Designing a nanobody against the enamine deaminase RidA

How can a binder cover a surface where oily and charged side chains sit side by side? That is the problem at this site on RidA, an enamine deaminase from Chloroflexota. Burying nonpolar groups is generally favorable, while taking water away from a charge is costly unless a partner replaces it. All structures and outcomes here come from a computer model, so they are plausible predictions that no experiment has checked.

The target sequence is: MAIERSNPSALANPPGYSHVVKDGTTIYVAGQLARNNKGETVGEGNFAAQAEQVFKNVQAALESVGSDMHHIMKMNVFMTHREDIPEYRVIKSKFVPDNDLPVSTLILCSGLADPVFRIEVEVIATIA

The starting nanobody, 119 residues long, is: QVQLVESGGGLVQAGGSLRLSCAASGSISDVLASGWYRQAPGKQRELVAAIMKSGRIIYADSVKGRFTISRDNAKNTVYLQMNSLKPGDTAVYYCNLILWVRGALRDYWGQGTQVTVSS

Folding the sequences together gives this model.
Amino acid sequence: MAIERSNPSALANPPGYSHVVKDGTTIYVAGQLARNNKGETVGEGNFAAQAEQVFKNVQAALESVGSDMHHIMKMNVFMTHREDIPEYRVIKSKFVPDNDLPVSTLILCSGLADPVFRIEVEVIATIA
Amino acid sequence: QVQLVESGGGLVQAGGSLRLSCAASGSISDVLASGWYRQAPGKQRELVAAIMKSGRIIYADSVKGRFTISRDNAKNTVYLQMNSLKPGDTAVYYCNLILWVRGALRDYWGQGTQVTVSS
């Protein structure tokens, strides 16, 4: 079977979806929120802490299936506050390699699944 | 128009210190973030340190505890104190400002200053 679904132990249990789906060499990572592997909210009131946790979750998801942050093809970014964008750019630069930039969409939306969250990131990547 | 002028780079022995300065001039308003990035030959440009308008400071893990970013808002200047320098810190260091200009975010970059750490 070409499609593999997984929920890495580094991520919290997902209600009603898979964190990672691999179809051959293509990897889909579900939108990551500022939750640690125990399902606890990280960085309430602190955008930088939320963004760091979100990118750590993306990294863990990719590494669990033979990929990494250098192999992201597409990044979709959902944020709720325009004033966080400068800090998003700074935090992203810690995780997303400058020479291997993915195509990217950033949207300011009215809210995420829980109003405490200020950022959600989903990616499509290829294996390393 | 905004210009960034970096200074303070140079050659230093391992274990030494340098202090970089980045002076911004021109129509400076609504500075949302200022910071330092670096790029070694053949490597990706990476964050070193940034300070947000709010005062929140972000460091790359590789420099935390050794480098200190600060700013002087009256002079529109951002500083990077680099202590305990290692050969791996050798790179061109670039100053960056993110400003809010007429409803849009604008990035401004300096020309870079070379830091070379000899073993």
């Amino acid at each position: 079977m070409a499609i593999e679904r997984s929920n890495p132990s580094a991520l919290a249990n997902p209600p009603g979806y898979s964190h990672v789906v691999k179809d051959g060499t293509t990897i889909y990572v579900a939108g990551q929120l500022a939750r640690n592997n125990k399902g606890e909210t990280v960085g309430e009131g602190n955008f930088a802490a939320q963004a760091e946790q979100v990118f750590k979750n993306v990294q863990a998801a990719l590494e669990s299936v033979g990929s990494d942050m250098h192999h992201i093809m597409k990044m979709n970014v959902f944020m709720t506050h325009r004033e966080d964008i400068p800090e998003y750019r700074v935090i992203k630069s810690k995780f997303v390699p400058d020479n291997d930039l993915p195509v990217s969409t950033l949207i300011l939306c009215s809210g995420l699944a829980d109003p405490v969250f200020r950022i959600e990131v989903e990616v499509i990547a290829t294996i390393a | 128009q905004v210009q960034l002028v970096e200074s303070g780079g140079g050659l230093v022995q391992a274990g030494g210190s340098l202090r970089l300065s980045c002076a911004a001039s021109g129509s400076i308003s609504d500075v949302l973030a200022s910071g330092w990035y670096r790029q070694a030959p053949g490597k990706q440009r990476e964050l070193v340190a940034a300070i947000m308008k709010s005062g929140r400071i972000i460091y790359a893990d590789s420099v935390k505890g050794r480098f200190t970013i600060s700013r002087d808002n009256a002079k529109n200047t951002v500083y990077l104190q680099m202590n305990s320098l290692k050969p791996g810190d050798t790179a061109v260091y670039y100053c960056n400002l993110i400003l809010w200009v007429r409803g849009a975010l604008r990035d401004y970059w300096g020309q870079g200053t070379q830091v070379t750490v000899s073993s």

Residues are numbered sequentially along each chain, without an antibody numbering scheme. The site centres on a helical stretch of the target from Arg82 to Lys94, with a second helix and loops alongside. At the start, the binder's CDR1 and CDR3 loops gather around target Pro86, CDR2 lies over target Glu87, Val90 and Ile91, and the framework reaches the target loop around Asp98. Each candidate is made from the running best and compared with it.

What happens with L105I, in CDR3? Predicted binding is sharply reduced. The binder's Leu105 rests against target Ile85, Pro86 and Arg89, but with isoleucine the model finds no reliable arrangement of the complex. Isoleucine has the same atoms as leucine and branches closer to the backbone, so shape may matter here as well as oiliness.

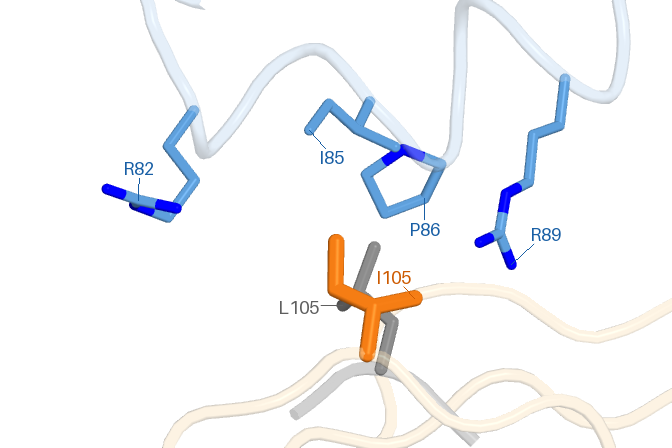
L105I is shown with target Arg82, Ile85, Pro86 and Arg89, with the old side chain gray, the new one orange and target residues blue. Throughout, dashed lines are the polar contacts of just the one model drawn; the text goes by what most predictions agree on, which may be fewer bonds.

How does the same exchange fare in CDR1, as L32I? It too comes out far behind in the prediction. The binder's Leu32 touches target Pro86, and after the mutation the placement of the nanobody is uncertain. There are no trustworthy new contacts to interpret, though a branch next to the backbone may be awkward here.

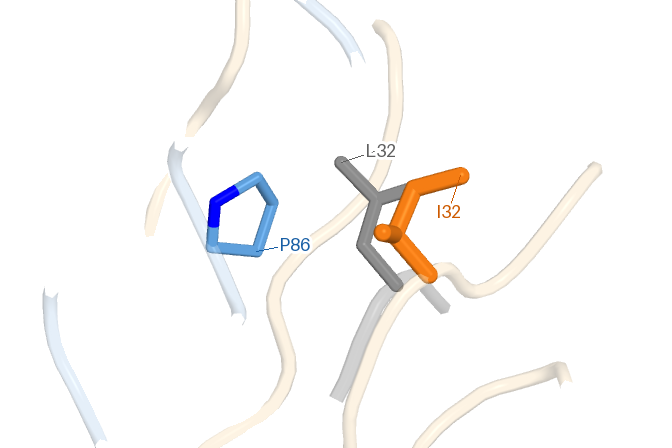
L32I is shown beside target Pro86.

What does L32N do at that position? Predicted binding is improved, and this candidate becomes the running best. Asparagine lies against target Pro86 just as leucine does, so the contacts do not explain the gain. It roughly keeps leucine's outline while adding a polar amide, which suggests that shape counts for more than a nonpolar surface at this spot.

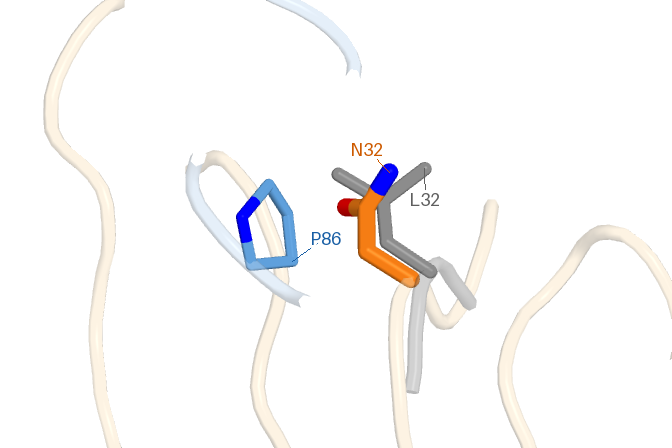
L32N is shown beside target Pro86.

With Asn32 in place, what is the effect of I98M in CDR3? It brings a predicted gain and is carried forward. Isoleucine touches target Pro86, while the longer, more flexible methionine also reaches target Arg89. Arginine has a hydrocarbon stem beneath its charged tip, which plausibly offers methionine extra surface. In the binder's framework, Gln44 gains a hydrogen bond to the backbone of target Asn99 and Tyr37 loses one to target Ser93, so the effect may not be purely local.

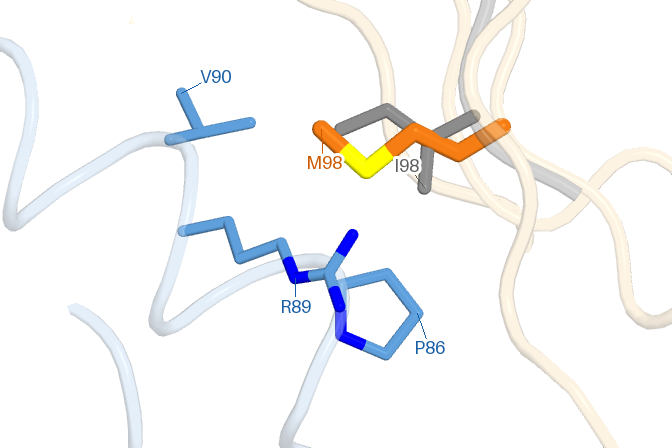
I98M is shown with target Pro86, Arg89 and Val90.

What follows when W100L and L105N are made together in CDR3? The candidate is predicted to bind worse. The binder's Trp100 leans on target Arg82, whereas the smaller leucine finds no lasting contact. Asn105 only grazes target Ile85, Pro86 and Arg89, against which leucine fits closely. Both mutations thin the packing, and their shares of the loss cannot be separated.

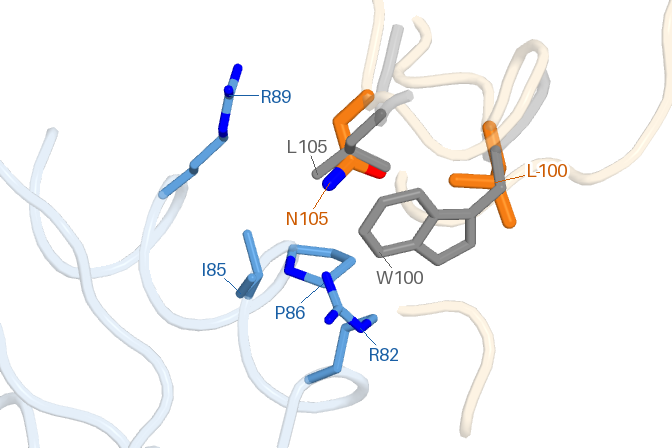
W100L and L105N are shown with target Arg82, Ile85, Pro86 and Arg89.

How does the binder respond to I58P in CDR2 together with G103P in CDR3? The result is a large predicted loss. The binder's Ile58 covers target Glu87, Val90 and Ile91, but proline merely brushes Val90. Binder position 103 goes from a faint touch on target Arg82 to no stable contact. The binder's Ala50 also leaves target Val90, although its Arg56 picks up target Ala48. Proline restricts the backbone and lacks an amide hydrogen, so either mutation could disturb the local structure.

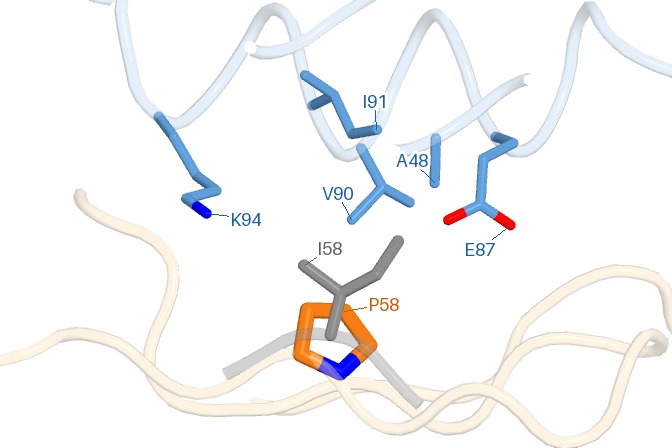
I58P is shown with target Ala48, Glu87, Val90, Ile91 and Lys94.

What does L105I do now that the binder carries Asn32 and Met98? Again it comes out far behind in the prediction. This time isoleucine touches target Ile85, Pro86 and Arg89, just as leucine does. Farther off, the binder's Gln44 trades hydrogen bonds to the backbone of target Asp98 and Asn99 for bonds to target His70 and Asp100. The local contacts do not account for the loss, but that trade suggests a shift in how the nanobody sits.

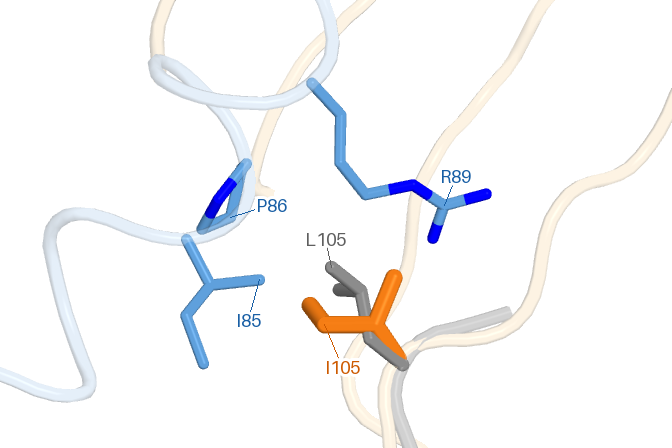
L105I is shown with target Ile85, Pro86 and Arg89.

What about D107Y, also in CDR3? It is computed to be strongly unfavorable. The binder's Asp107 forms a salt bridge with target Arg89, while tyrosine hydrogen-bonds to that arginine and lies against it. Meanwhile the binder's Met98 and Leu105 both lose Arg89, and Leu105 also loses target Ile85, although binder Arg56 gains target Ala48. The bulky ring probably crowds out its neighbours as well as removing a complementary charge.

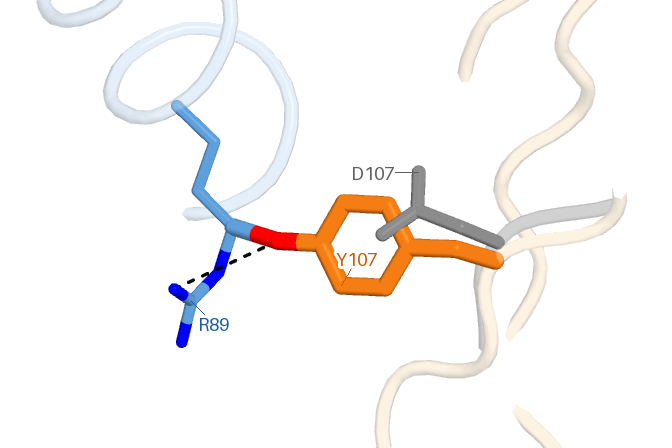
D107Y is shown beside target Arg89.

How does L105K fare? Predicted binding is greatly reduced. Leucine's packing on target Ile85, Pro86 and Arg89 disappears, and the positive lysine ends up close to the positive Arg89. Repulsion on top of lost packing is the likely cause, and a new contact between binder Trp100 and target Ile85 does not make up for it.

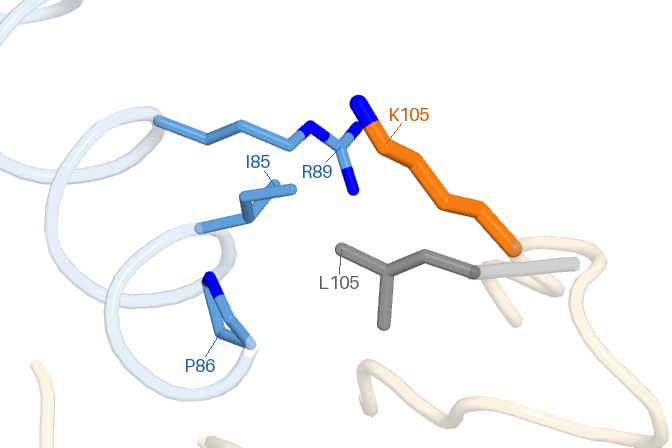
L105K is shown with target Ile85, Pro86 and Arg89.

What is the effect of Y59L in CDR2? Predicted binding is essentially unchanged, and the running best keeps its tyrosine. Either residue makes only glancing contact with target Lys94, so this side chain appears to contribute little to the interface.

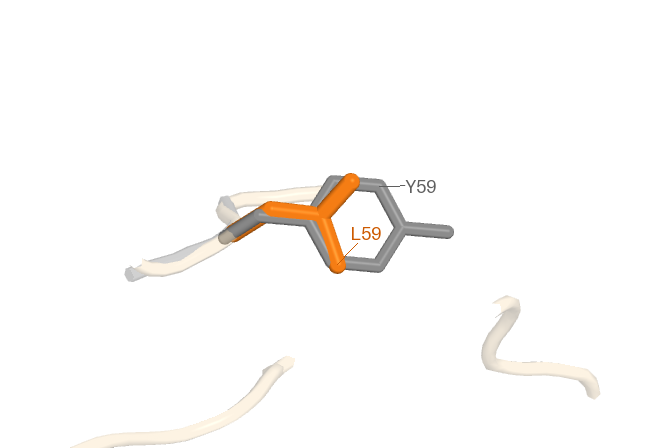
Y59L is shown with no target residue near enough to be drawn.

Back in CDR3, what does L105M do? The candidate comes out behind in the prediction. Methionine keeps target Pro86 but lets go of Ile85 and Arg89, and the binder's Gln44 loses its hydrogen bond to the backbone of target Asn99. Although nonpolar, the unbranched chain seems to fill this space less well than leucine's forked end.

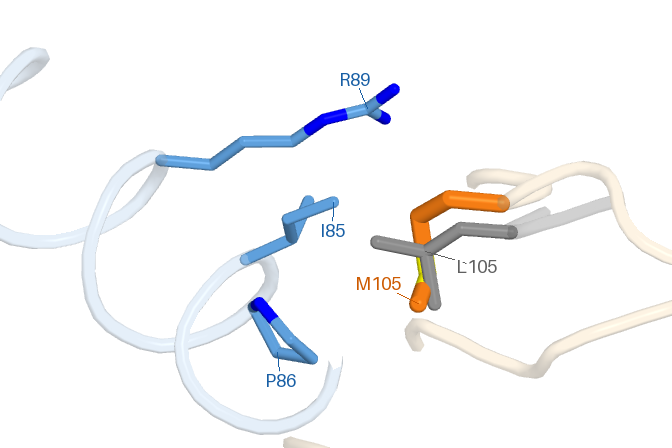
L105M is shown with target Ile85, Pro86 and Arg89.

And what of L105E? It gives a predicted loss. Glutamate forms a salt bridge with target Arg89 but gives up leucine's packing on target Ile85, Pro86 and Arg89, and the binder's Trp100 comes away from target Arg82. The loss is smaller than with lysine, as the charges would suggest, yet the ion pair apparently cannot replace a close nonpolar fit.

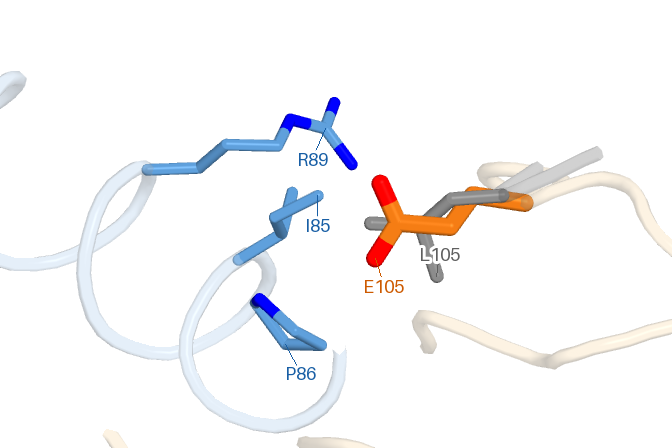
L105E is shown with target Ile85, Pro86 and Arg89.

What happens when R56Y and I58T are combined in CDR2? Predicted binding is improved, and both mutations enter the running best. The binder's Arg56 hydrogen-bonds to target Asn46 and forms a salt bridge with target Glu87. Tyrosine instead lays its ring on target Ala48 and Ala49 and hydrogen-bonds to target Glu52. At binder position 58, threonine keeps target Ile91, gives up Glu87 and Val90, and hydrogen-bonds to Glu52 and Lys94.

The surroundings adjust too. The binder's Met52 moves from target Pro86 toward Ala48 and Ile91, and its Tyr37 regains target Ser93, while binder Ala50 loses target Val90 and binder Leu105 loses target Ile85. Fuller engagement of the target's second helix may explain the gain, but this candidate alone cannot assign it to either mutation.

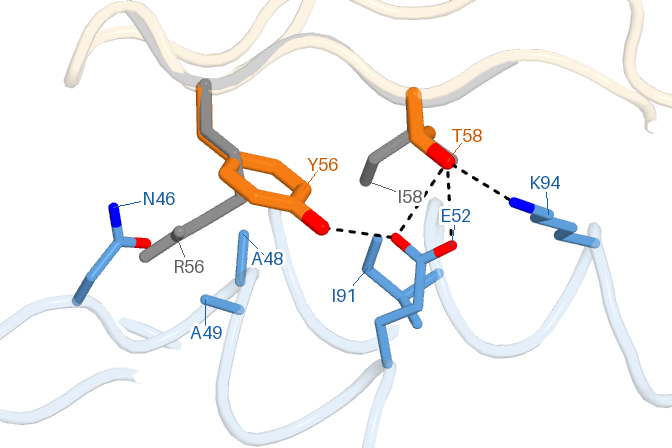
R56Y and I58T are shown with target Asn46, Ala48, Ala49, Glu52, Ile91 and Lys94, with the old binder laid onto the new pose.

What does T58I do with Tyr56 retained? The two designs come out about level in the prediction, and threonine stays. Isoleucine exchanges the hydrogen bonds to target Glu52 and Lys94 for packing across Val90, Ile91 and Lys94, and binder Met52 loses target Ala48. Polar and nonpolar contacts seem to be an even trade here, which points to Tyr56 as the main source of the preceding gain.

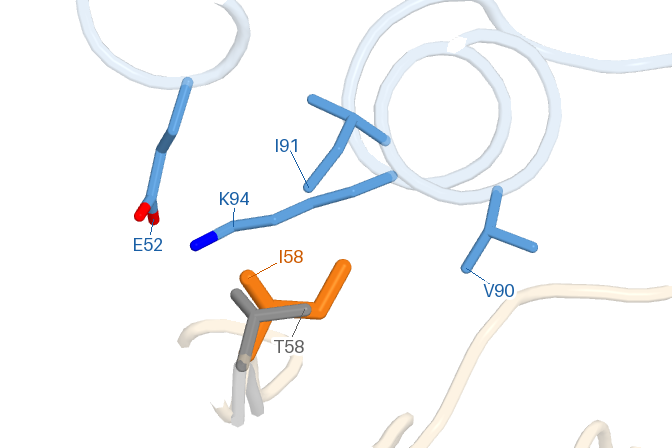
T58I is shown with target Glu52, Val90, Ile91 and Lys94.

How do N32L and Y56R fare together? This candidate, which restores both starting residues, is predicted to bind worse. Binder position 32 touches target Pro86 either way. Arg56 returns to target Asn46 and Glu87, abandoning Ala48, Ala49 and Glu52. The binder's Tyr37 loses target Ser93, and its Met52 loses target Ala48 and Ile91. In exchange, binder Arg45 forms a salt bridge with target Asp98, and binder Ala50 and Thr58 reach target Val90. The loss agrees with the earlier gains, though it cannot be divided between the mutations.

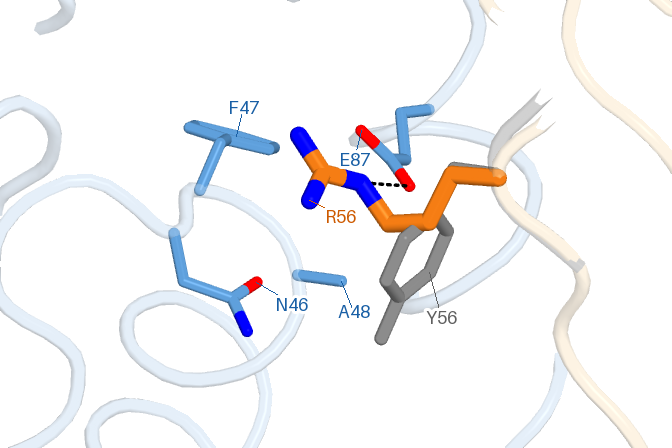
Y56R is shown with target Asn46, Phe47, Ala48 and Glu87, with the old binder laid onto the new pose.

What is the effect of T58S? It is computed to be unfavorable. Serine keeps the hydrogen bonds to target Glu52 and Lys94 but, lacking threonine's methyl group, no longer rests on target Ile91. The binder's Tyr56 gains a contact with target Asn46. Threonine and isoleucine both cover Ile91, while serine and proline do not, so that packing is probably what this position needs.

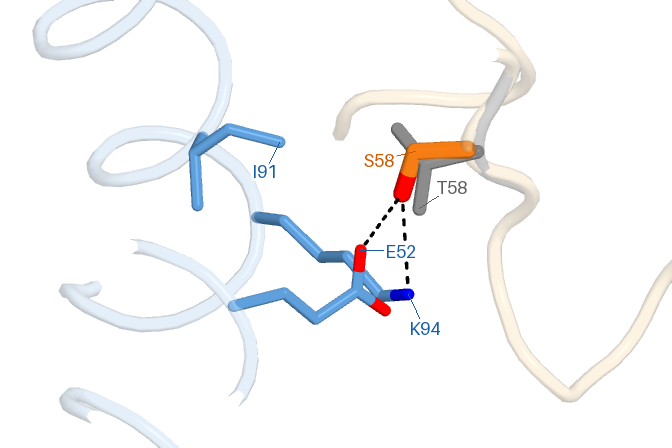
T58S is shown with target Glu52, Ile91 and Lys94.

The best design overall carries L32N, R56Y, I58T and I98M. It is predicted to bind far better than the starting nanobody, and its interface is modelled with confidence.

Its sequence is: QVQLVESGGGLVQAGGSLRLSCAASGSISDVNASGWYRQAPGKQRELVAAIMKSGYITYADSVKGRFTISRDNAKNTVYLQMNSLKPGDTAVYYCNLMLWVRGALRDYWGQGTQVTVSS

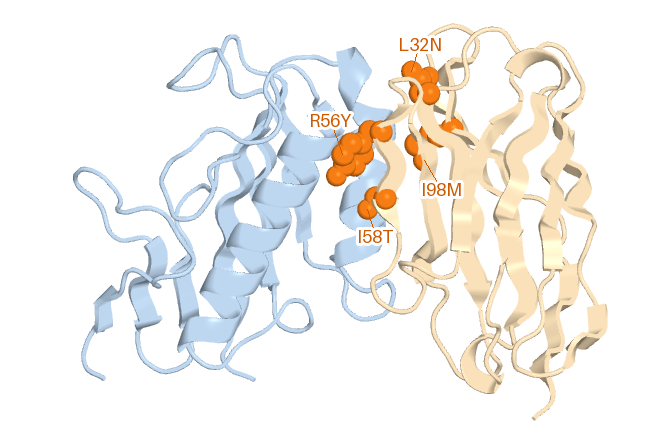
The final complex is shown with the target pale blue, the binder pale orange and the side chains that differ from the start as orange spheres.

What, then, does this target want from a binder? Around target Pro86 and Arg89, the predictions favor well-fitted, uncharged side chains: leucine at binder position 105, methionine at 98 and asparagine at 32. Tryptophan at 100 extends this packing to target Arg82, though it is never tested alone. On the CDR2 side, they favor tyrosine at 56 to cover target Ala48 and Ala49 and bond to Glu52, with threonine or isoleucine at 58 to cover target Ile91. The binder's Met52 bridges the two helices, its framework residues Tyr37, Gln44 and Leu47 hold the stretch from target Ser93 to Asn99, and its position 59 tolerates leucine.

The predictions argue against isoleucine at binder positions 32 and 105, either charge at 105, serine at 58 and the paired prolines at 58 and 103. They also favor aspartate over tyrosine at 107, even though its salt bridge is not among the final contacts. Across this site, they tend to reward a snug fit more than an added salt bridge.